# Fitting an antibody to the helical face of an HPr protein

The binder covers a helical surface on an HPr family phosphocarrier protein from Schlesneria. Leucines and alanines lie among glutamines and charged side chains, with the target's C-terminal tail alongside.

Target sequence: MSEPTVHRRKVTVVNEQGLHFRPCQLIALAVQQHQSSMIITRGSTRADAKSLLELLALAAEQGTDLELEASGPDAVDVLSEVSELFSRGFQTPNQSH

Starting antibody Fv: VH: EVQLVQSGAEVKKPGASVKVSCKASGYTISSYNMYWVRQAPGQGLEWIGEIRPRFDFLNFNEKFKSRATLTVDTSTSTAYLELSSLRSEDTAVYYCARTGYDSYWGQGTLVTVSS VL: DIQMTQSPSSLSASVGDRVTITCKASQNIRSRLAWFQQKPGKAPKGLIRSASTLYSGVPSRFSGSGSGTDFTLTISSLQPEDFATYYCQQSYLFQVTFGQGTKVEIK

Structure prediction before any mutation:
Amino acid sequence: MSEPTVHRRKVTVVNEQGLHFRPCQLIALAVQQHQSSMIITRGSTRADAKSLLELLALAAEQGTDLELEASGPDAVDVLSEVSELFSRGFQTPNQSH
Amino acid sequence: EVQLVQSGAEVKKPGASVKVSCKASGYTISSYNMYWVRQAPGQGLEWIGEIRPRFDFLNFNEKFKSRATLTVDTSTSTAYLELSSLRSEDTAVYYCARTGYDSYWGQGTLVTVSS
Amino acid sequence: DIQMTQSPSSLSASVGDRVTITCKASQNIRSRLAWFQQKPGKAPKGLIRSASTLYSGVPSRFSGSGSGTDFTLTISSLQPEDFATYYCQQSYLFQVTFGQGTKVEIK
């Protein structure tokens, strides 16, 4: 039985406050809008990207390198969207106060 | 069956506020997004914003960000849009909608702003 | 902001015709596009999500295609009940924008 294809990409936390509540919220919402799953890894610690609590537990500060692993029918899309959130420092044009 | 039932039509003067309600039935309102969309007479659809209560998440069209308030009361299963500092160009039909994997829309609420 | 431009703004067609409506995004939105149908005096109705996935209960004569910036809604055999205005909507990276609409009139 063949293993599903897993897509991987390295990202860096560039925003000053790191993966606090708002960035983790955006990641979880973005992944939940897709059919694919995503795991975010900091060293040996793994987080289900659909879980706000697991993402917060990564405690990733500015400058931290993380690995995104996505699998599923829209894995390339969700990987690209989450990677773009990281590269923008989680700033969105229509974000609320 | 999922239903979104909105409050009745409103007539307001410029400078006032309006609060439109959207009562959800057939699902747990806090588990899904709620969009608010409006349509001025003879015009297209304009997105106002969204609320995702489970995530404590608000997202607004920049045009409305300073004047729009979105809330959900889970005890009554009702979402609210409040729009302040009304102008005549705010005259429109206002819709609530749960969209995404499924698509459900309220029947619309006409808000007329005239002096 | 991501702008969505629909073409044509309006069209007239006969029952049985194949109708094609296009929607162009000002930047790559992947497949984050939905299509809606609205009849006069009624709320919009979802047709398609994720560029090509029909919502439940939508007739199979409706189809969507495209990704990136160029998207198409096709009605393979126009029916009298398809007289409506059609809107595309993108939702890429928490920004939501509707196209300006395409009015389909039955000859």

Numbering runs sequentially along each chain. Binder residues are marked heavy or light, and unmarked residues belong to the target. All structures are computed, and every effect on binding is a prediction model's judgment of the interface, not a measurement. Each step edits the baseline, the best design so far.

## The heavy chain's second binding loop

Problem 1. What happens on changing heavy Asp56 to Thr and heavy Phe57 to Tyr, both in CDR-H2?

Solution. Predicted affinity is lower, and the baseline stands. Heavy Asp56 made a backbone hydrogen bond with Gln25, while heavy Phe57 lay against Arg22, Leu26 and Leu29. An added hydroxyl may suit those leucines poorly, but the variant cannot be placed reliably, and either edit could be responsible.

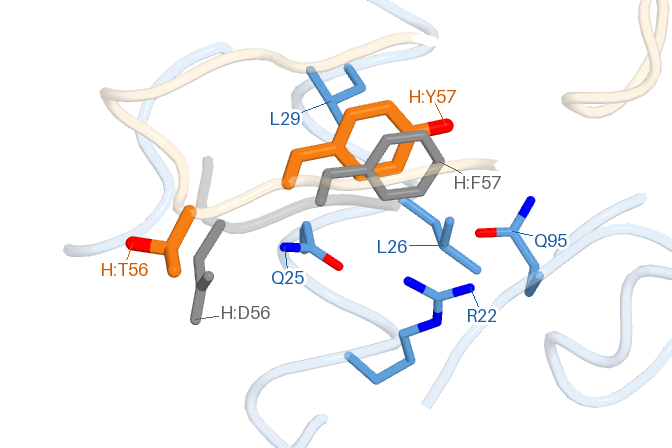
Heavy Phe57 to Tyr and Asp56 to Thr, old side chains gray and new orange, with target Arg22, Gln25, Leu26 and Leu29 in blue. Each close-up shows one of several predicted models, with close polar atoms joined by dashes; the discussion ignores those that don't recur across predictions.

## Across the two helices

Problem 2. In CDR-L3, what follows from light Tyr92 to Met and light Phe94 to Ser?

Solution. This is a far poorer predicted binder, with an uncertain pose. Light Tyr92 touched Glu81 and hydrogen-bonded to Glu84; light Phe94 covered Leu26, Leu29, Ala30 and Leu85. Methionine lacks the hydroxyl, and small, polar serine probably leaves that hydrophobic patch exposed.

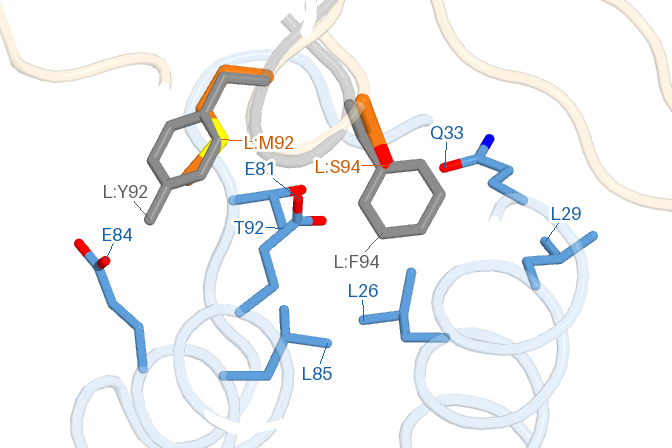
Light Phe94 to Ser and Tyr92 to Met, overlaid on the baseline pose near target Leu26, Leu29, Glu81 and Glu84.

Problem 3. How does light Arg32 to Ser, in CDR-L1, fare with light Tyr92 to His?

Solution. By the model, the variant is much less likely to bind. Light Arg32 hydrogen-bonded to Gln33 and, like light Tyr92, rested against Glu81. No dependable pose emerges, but losing reach and positive charge beside a glutamate is a plausible cost.

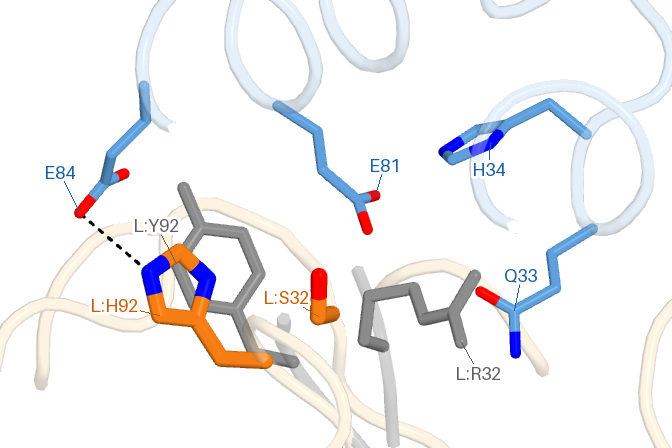
Light Tyr92 to His and Arg32 to Ser, with target Gln33, Glu81 and Glu84.

Problem 4. What if light Arg32 to Ser comes with heavy Phe55 to Ile, in CDR-H2?

Solution. Predicted affinity is far lower, and the new contacts are uncertain. Heavy Phe55 lay on Leu29 and Gln32, which branched isoleucine may cover less well. The light-chain edit shared with step 3 is also suspect, though neither step isolates it.

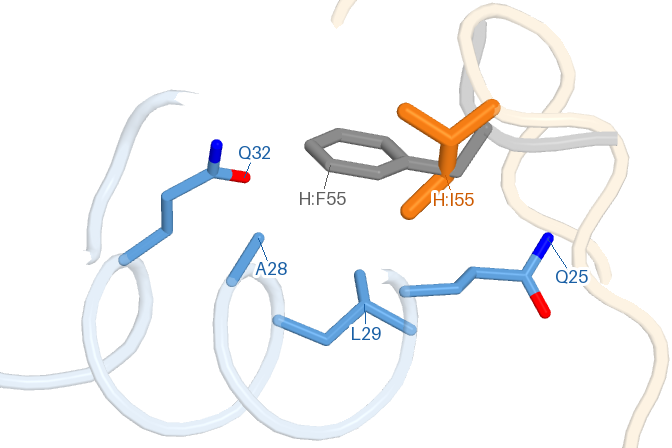
Heavy Phe55 to Ile beside target Gln25, Ala28, Leu29 and Gln32.

## Where the helices meet the tail

Problem 5. What comes of heavy Ser31 to Asp, in CDR-H1, with light Gln95 to Ser, in CDR-L3?

Solution. The pair gives a better predicted binder and enters the baseline. Light Gln95 only grazed the tail, whereas serine sits against Pro93 and hydrogen-bonds to Asn94. Elsewhere, heavy Leu58 gains a backbone hydrogen bond with Arg22, and light Phe94 leaves Leu85. Heavy position 31 has no lasting contact either way, so the compact serine is the likelier, unproven, contributor.

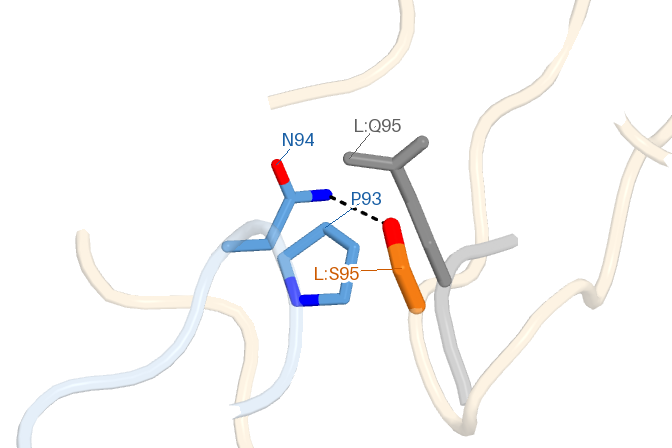
Light Gln95 to Ser beside target Pro93 and Asn94.

Problem 6. Within CDR-L3, how do light Leu93 to Tyr and light Ser95 to Val compare?

Solution. Predicted affinity is much lower, with no trustworthy pose. Light Leu93 nestled among Glu81, Glu84, Leu85, Arg88 and Pro93, where tyrosine may be too bulky. Valine also lacks serine's hydroxyl for bonding to Asn94.

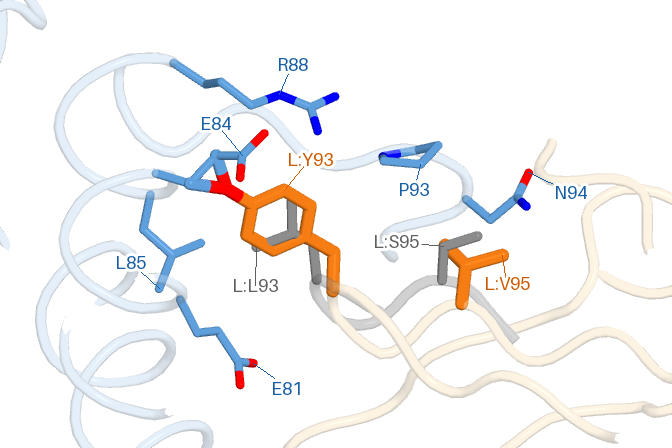
Light Leu93 to Tyr and Ser95 to Val, with target Glu84, Leu85, Pro93 and Asn94.

Problem 7. What about light Arg32 to Thr with light Leu93 to Val?

Solution. The model finds this variant far less likely to bind and cannot settle its position. In the baseline, light Arg32 forms a salt bridge with Glu81, which neutral threonine cannot supply. Valine stays hydrophobic but may fall short of leucine's contacts.

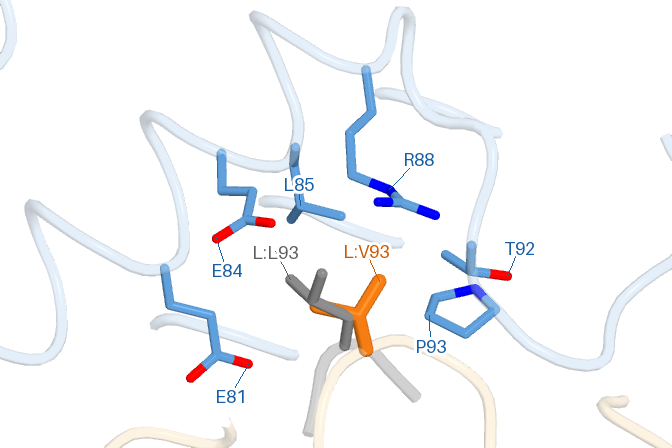
Light Leu93 to Val, overlaid on the baseline pose near target Glu81, Glu84, Leu85 and Pro93.

Problem 8. What results from heavy Asp56 to Asn, light Phe94 to Met and light Val96 to Pro?

Solution. The result is a much poorer predicted binder. Asparagine removes a charge near Gln25, flexible methionine replaces the ring on Leu26, Leu29 and Ala30, and proline may distort CDR-L3 where valine brushed Asn94. Without a reliable pose, the cause stays open.

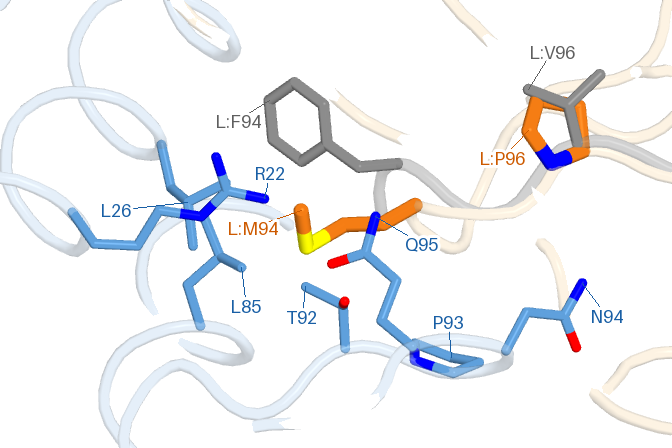
Light Phe94 to Met and Val96 to Pro, overlaid on the baseline pose near target Leu26, Leu85 and Asn94.

## The acidic helix and the leucine patch

Problem 9. How do heavy Asn33 to Leu (CDR-H1), heavy Arg52 to Tyr (CDR-H2) and light Arg32 to Lys fare together?

Solution. Predicted affinity is higher, and all three carry forward. Light Lys32 keeps the Glu81 salt bridge while releasing Gln33, suggesting that charge is what serine and threonine lacked. Heavy Tyr52 preserves arginine's Leu29 contact and Gln32 hydrogen bond, and heavy Leu33 newly skims Gln33. These contacts do not clearly explain the gain.

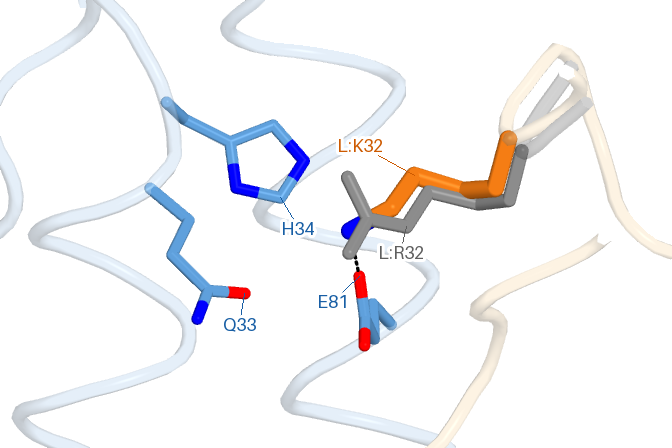
Light Arg32 to Lys with target Gln33, His34 and Glu81.

Problem 10. What is the effect of heavy Leu33 to Ser, light Arg30 to Ser (CDR-L1) and light Leu93 to Asn?

Solution. Binding is less likely, by the model. Neither serine holds a contact, so light Arg30's hydrogen bond to Ser80 disappears. Light Asn93 bonds to Arg88 and the Gln91 backbone but gives up leucine's fit against Glu81, Glu84, Leu85 and Pro93. New polar bonds apparently fail to offset the losses.

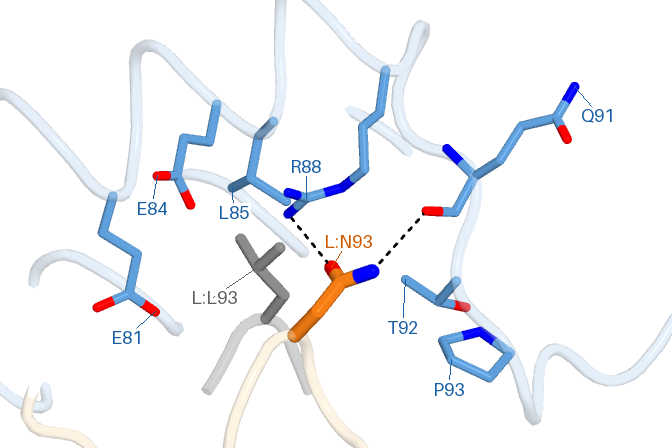
Light Leu93 to Asn among target Glu84, Leu85, Arg88 and Gln91.

Problem 11. Where do light Arg30 to Leu and light Phe94 to Ile lead?

Solution. They give a better predicted binder, the new baseline. Light Leu30 trades the Ser80 hydrogen bond for broader contact along Asp77, Ser80 and Glu81; even acidic side chains offer carbon to rest on. Light Ile94 still covers Leu26, Leu29 and Ala30, and light Leu93 regains Arg88. The wider packing may explain the gain.

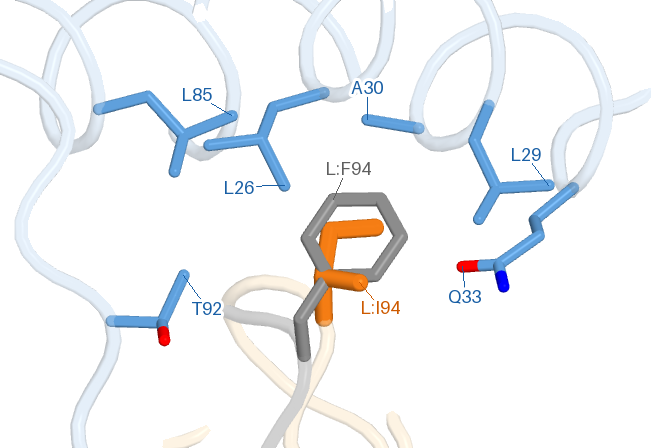
Light Phe94 to Ile with target Leu26, Leu29 and Ala30.

## The glutamine-rich edge and its neighbours

Problem 12. What follows from heavy Leu58 to Thr (CDR-H2), heavy Tyr101 to Thr (CDR-H3) and light Ile94 to Phe?

Solution. Predicted affinity is about unchanged, so the baseline stays. Heavy Thr58 retains the backbone bond with Arg22, and light Phe94 adds Leu85 to isoleucine's contacts. Heavy Thr101 loses tyrosine's hold on Gln33, His34 and Gln35. Either that hold matters little or the edits offset one another.

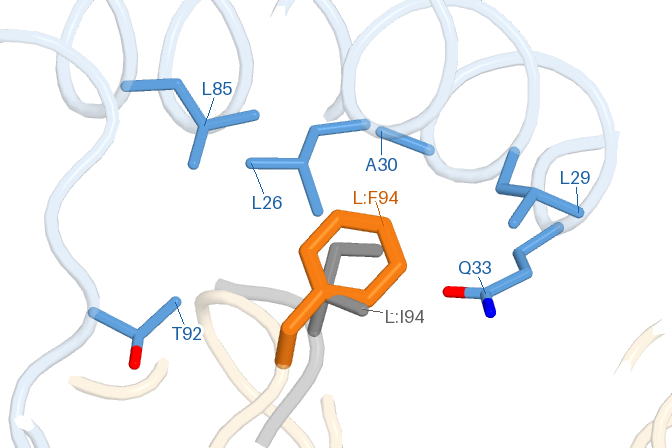
Light Ile94 to Phe with target Leu26, Leu29, Ala30 and Leu85.

Problem 13. What do heavy Tyr52 to Phe, heavy Phe55 to Ala and heavy Tyr101 to Asn do?

Solution. Predicted affinity is far lower. Heavy Phe52 cannot hydrogen-bond to Gln32. Heavy Ala55 keeps the backbone bond with Gln25 but uncovers Ala28, Leu29, Gln32 and Leu52, while heavy Asn101 still engages Gln33 through Gln35. Heavy Phe57 also leaves Arg22 and Leu26, suggesting that CDR-H2 loosens broadly.

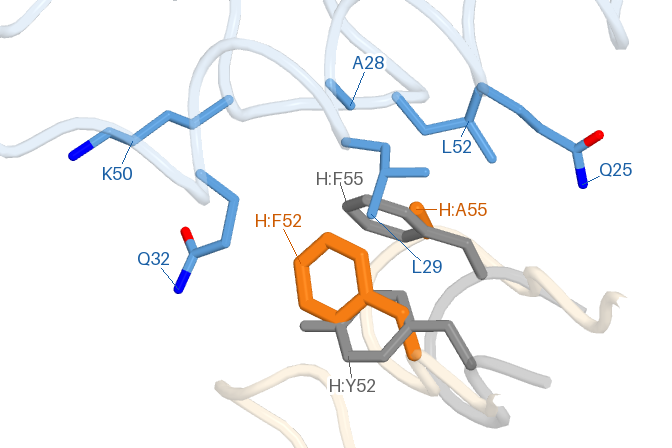
Heavy Phe55 to Ala and Tyr52 to Phe, with target Ala28, Leu29, Gln32 and Leu52.

Problem 14. And if heavy Tyr52 to Phe accompanies heavy Gly100 to Ser, in CDR-H3?

Solution. The design is much less likely to bind, by the model. Heavy Ser100 bonds to Gln33 where glycine had no stable contact, but heavy Phe52 lacks the Gln32 bond. As in step 13, heavy Phe57 loses Leu26 and heavy Leu58 loses its Arg22 bond. The tyrosine hydroxyl may help seat the loop, though it is never removed alone.

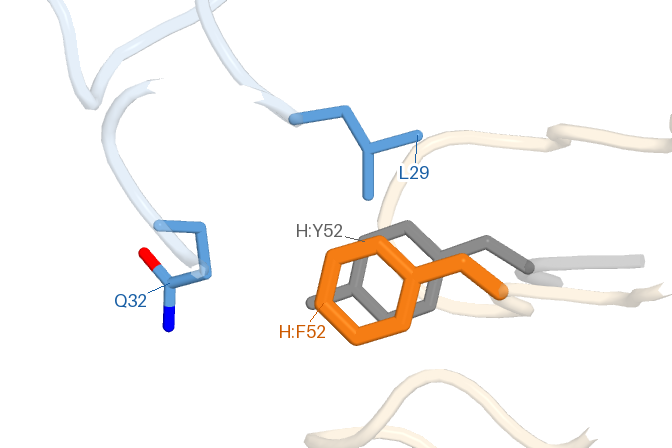
Heavy Tyr52 to Phe beside target Leu29 and Gln32.

Problem 15. How does heavy Tyr101 to Ser fare with light Ser31 to Arg, in CDR-L1?

Solution. Predicted affinity is higher, and both edits are kept. Heavy Ser101 gives up tyrosine's contacts with Gln33 through Gln35, while light position 31 only brushes Asp77 before and after. The contacts do not explain the gain, although arginine might add longer-range attraction to the acidic helix.

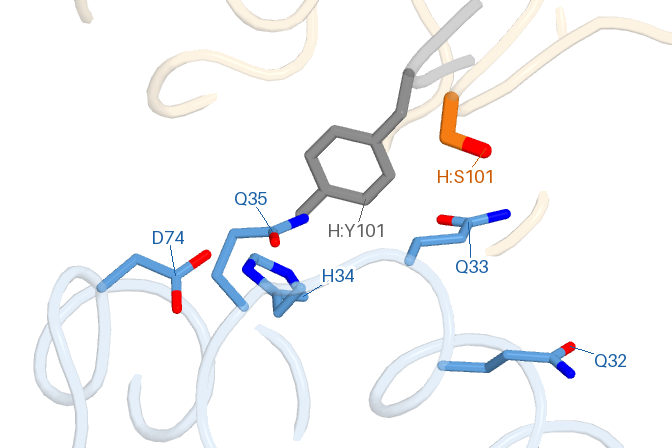
Heavy Tyr101 to Ser near target Gln33, His34 and Gln35.

## The whole interface

Step 15 gives the best design, a far better predicted binder than the start, with a confidently modelled interface. It carries heavy Asp31, Leu33, Tyr52 and Ser101, and light Leu30, Arg31, Lys32, Ile94 and Ser95.

Final sequence: VH: EVQLVQSGAEVKKPGASVKVSCKASGYTISDYLMYWVRQAPGQGLEWIGEIYPRFDFLNFNEKFKSRATLTVDTSTSTAYLELSSLRSEDTAVYYCARTGSDSYWGQGTLVTVSS VL: DIQMTQSPSSLSASVGDRVTITCKASQNILRKLAWFQQKPGKAPKGLIRSASTLYSGVPSRFSGSGSGTDFTLTISSLQPEDFATYYCQQSYLISVTFGQGTKVEIK

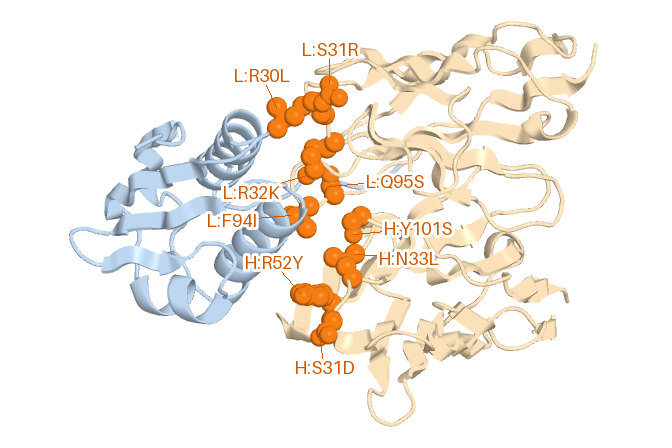
The final complex, target pale blue and binder pale orange, with side chains changed from the start as orange spheres.

The predictions favor hydrophobic cover around Leu26 and Leu29, supplied by heavy Phe55, heavy Phe57 and Ile or Phe at light position 94. They also favor Tyr at heavy position 52, although its Gln32 hydrogen bond is absent from the final model. Along the acidic helix, they favor leucines at light positions 30 and 93, Tyr at light 92, and a positive charge at light 32 facing Glu81. Small, polar light Ser95 suits the tail, while heavy position 101 needs no large side chain.

The changes to avoid, by these predictions, are neutralizing light 32, replacing light Leu93, making light 94 small and polar, and trimming the CDR-H2 aromatics. Because every step combines edits, each single-position preference remains an inference.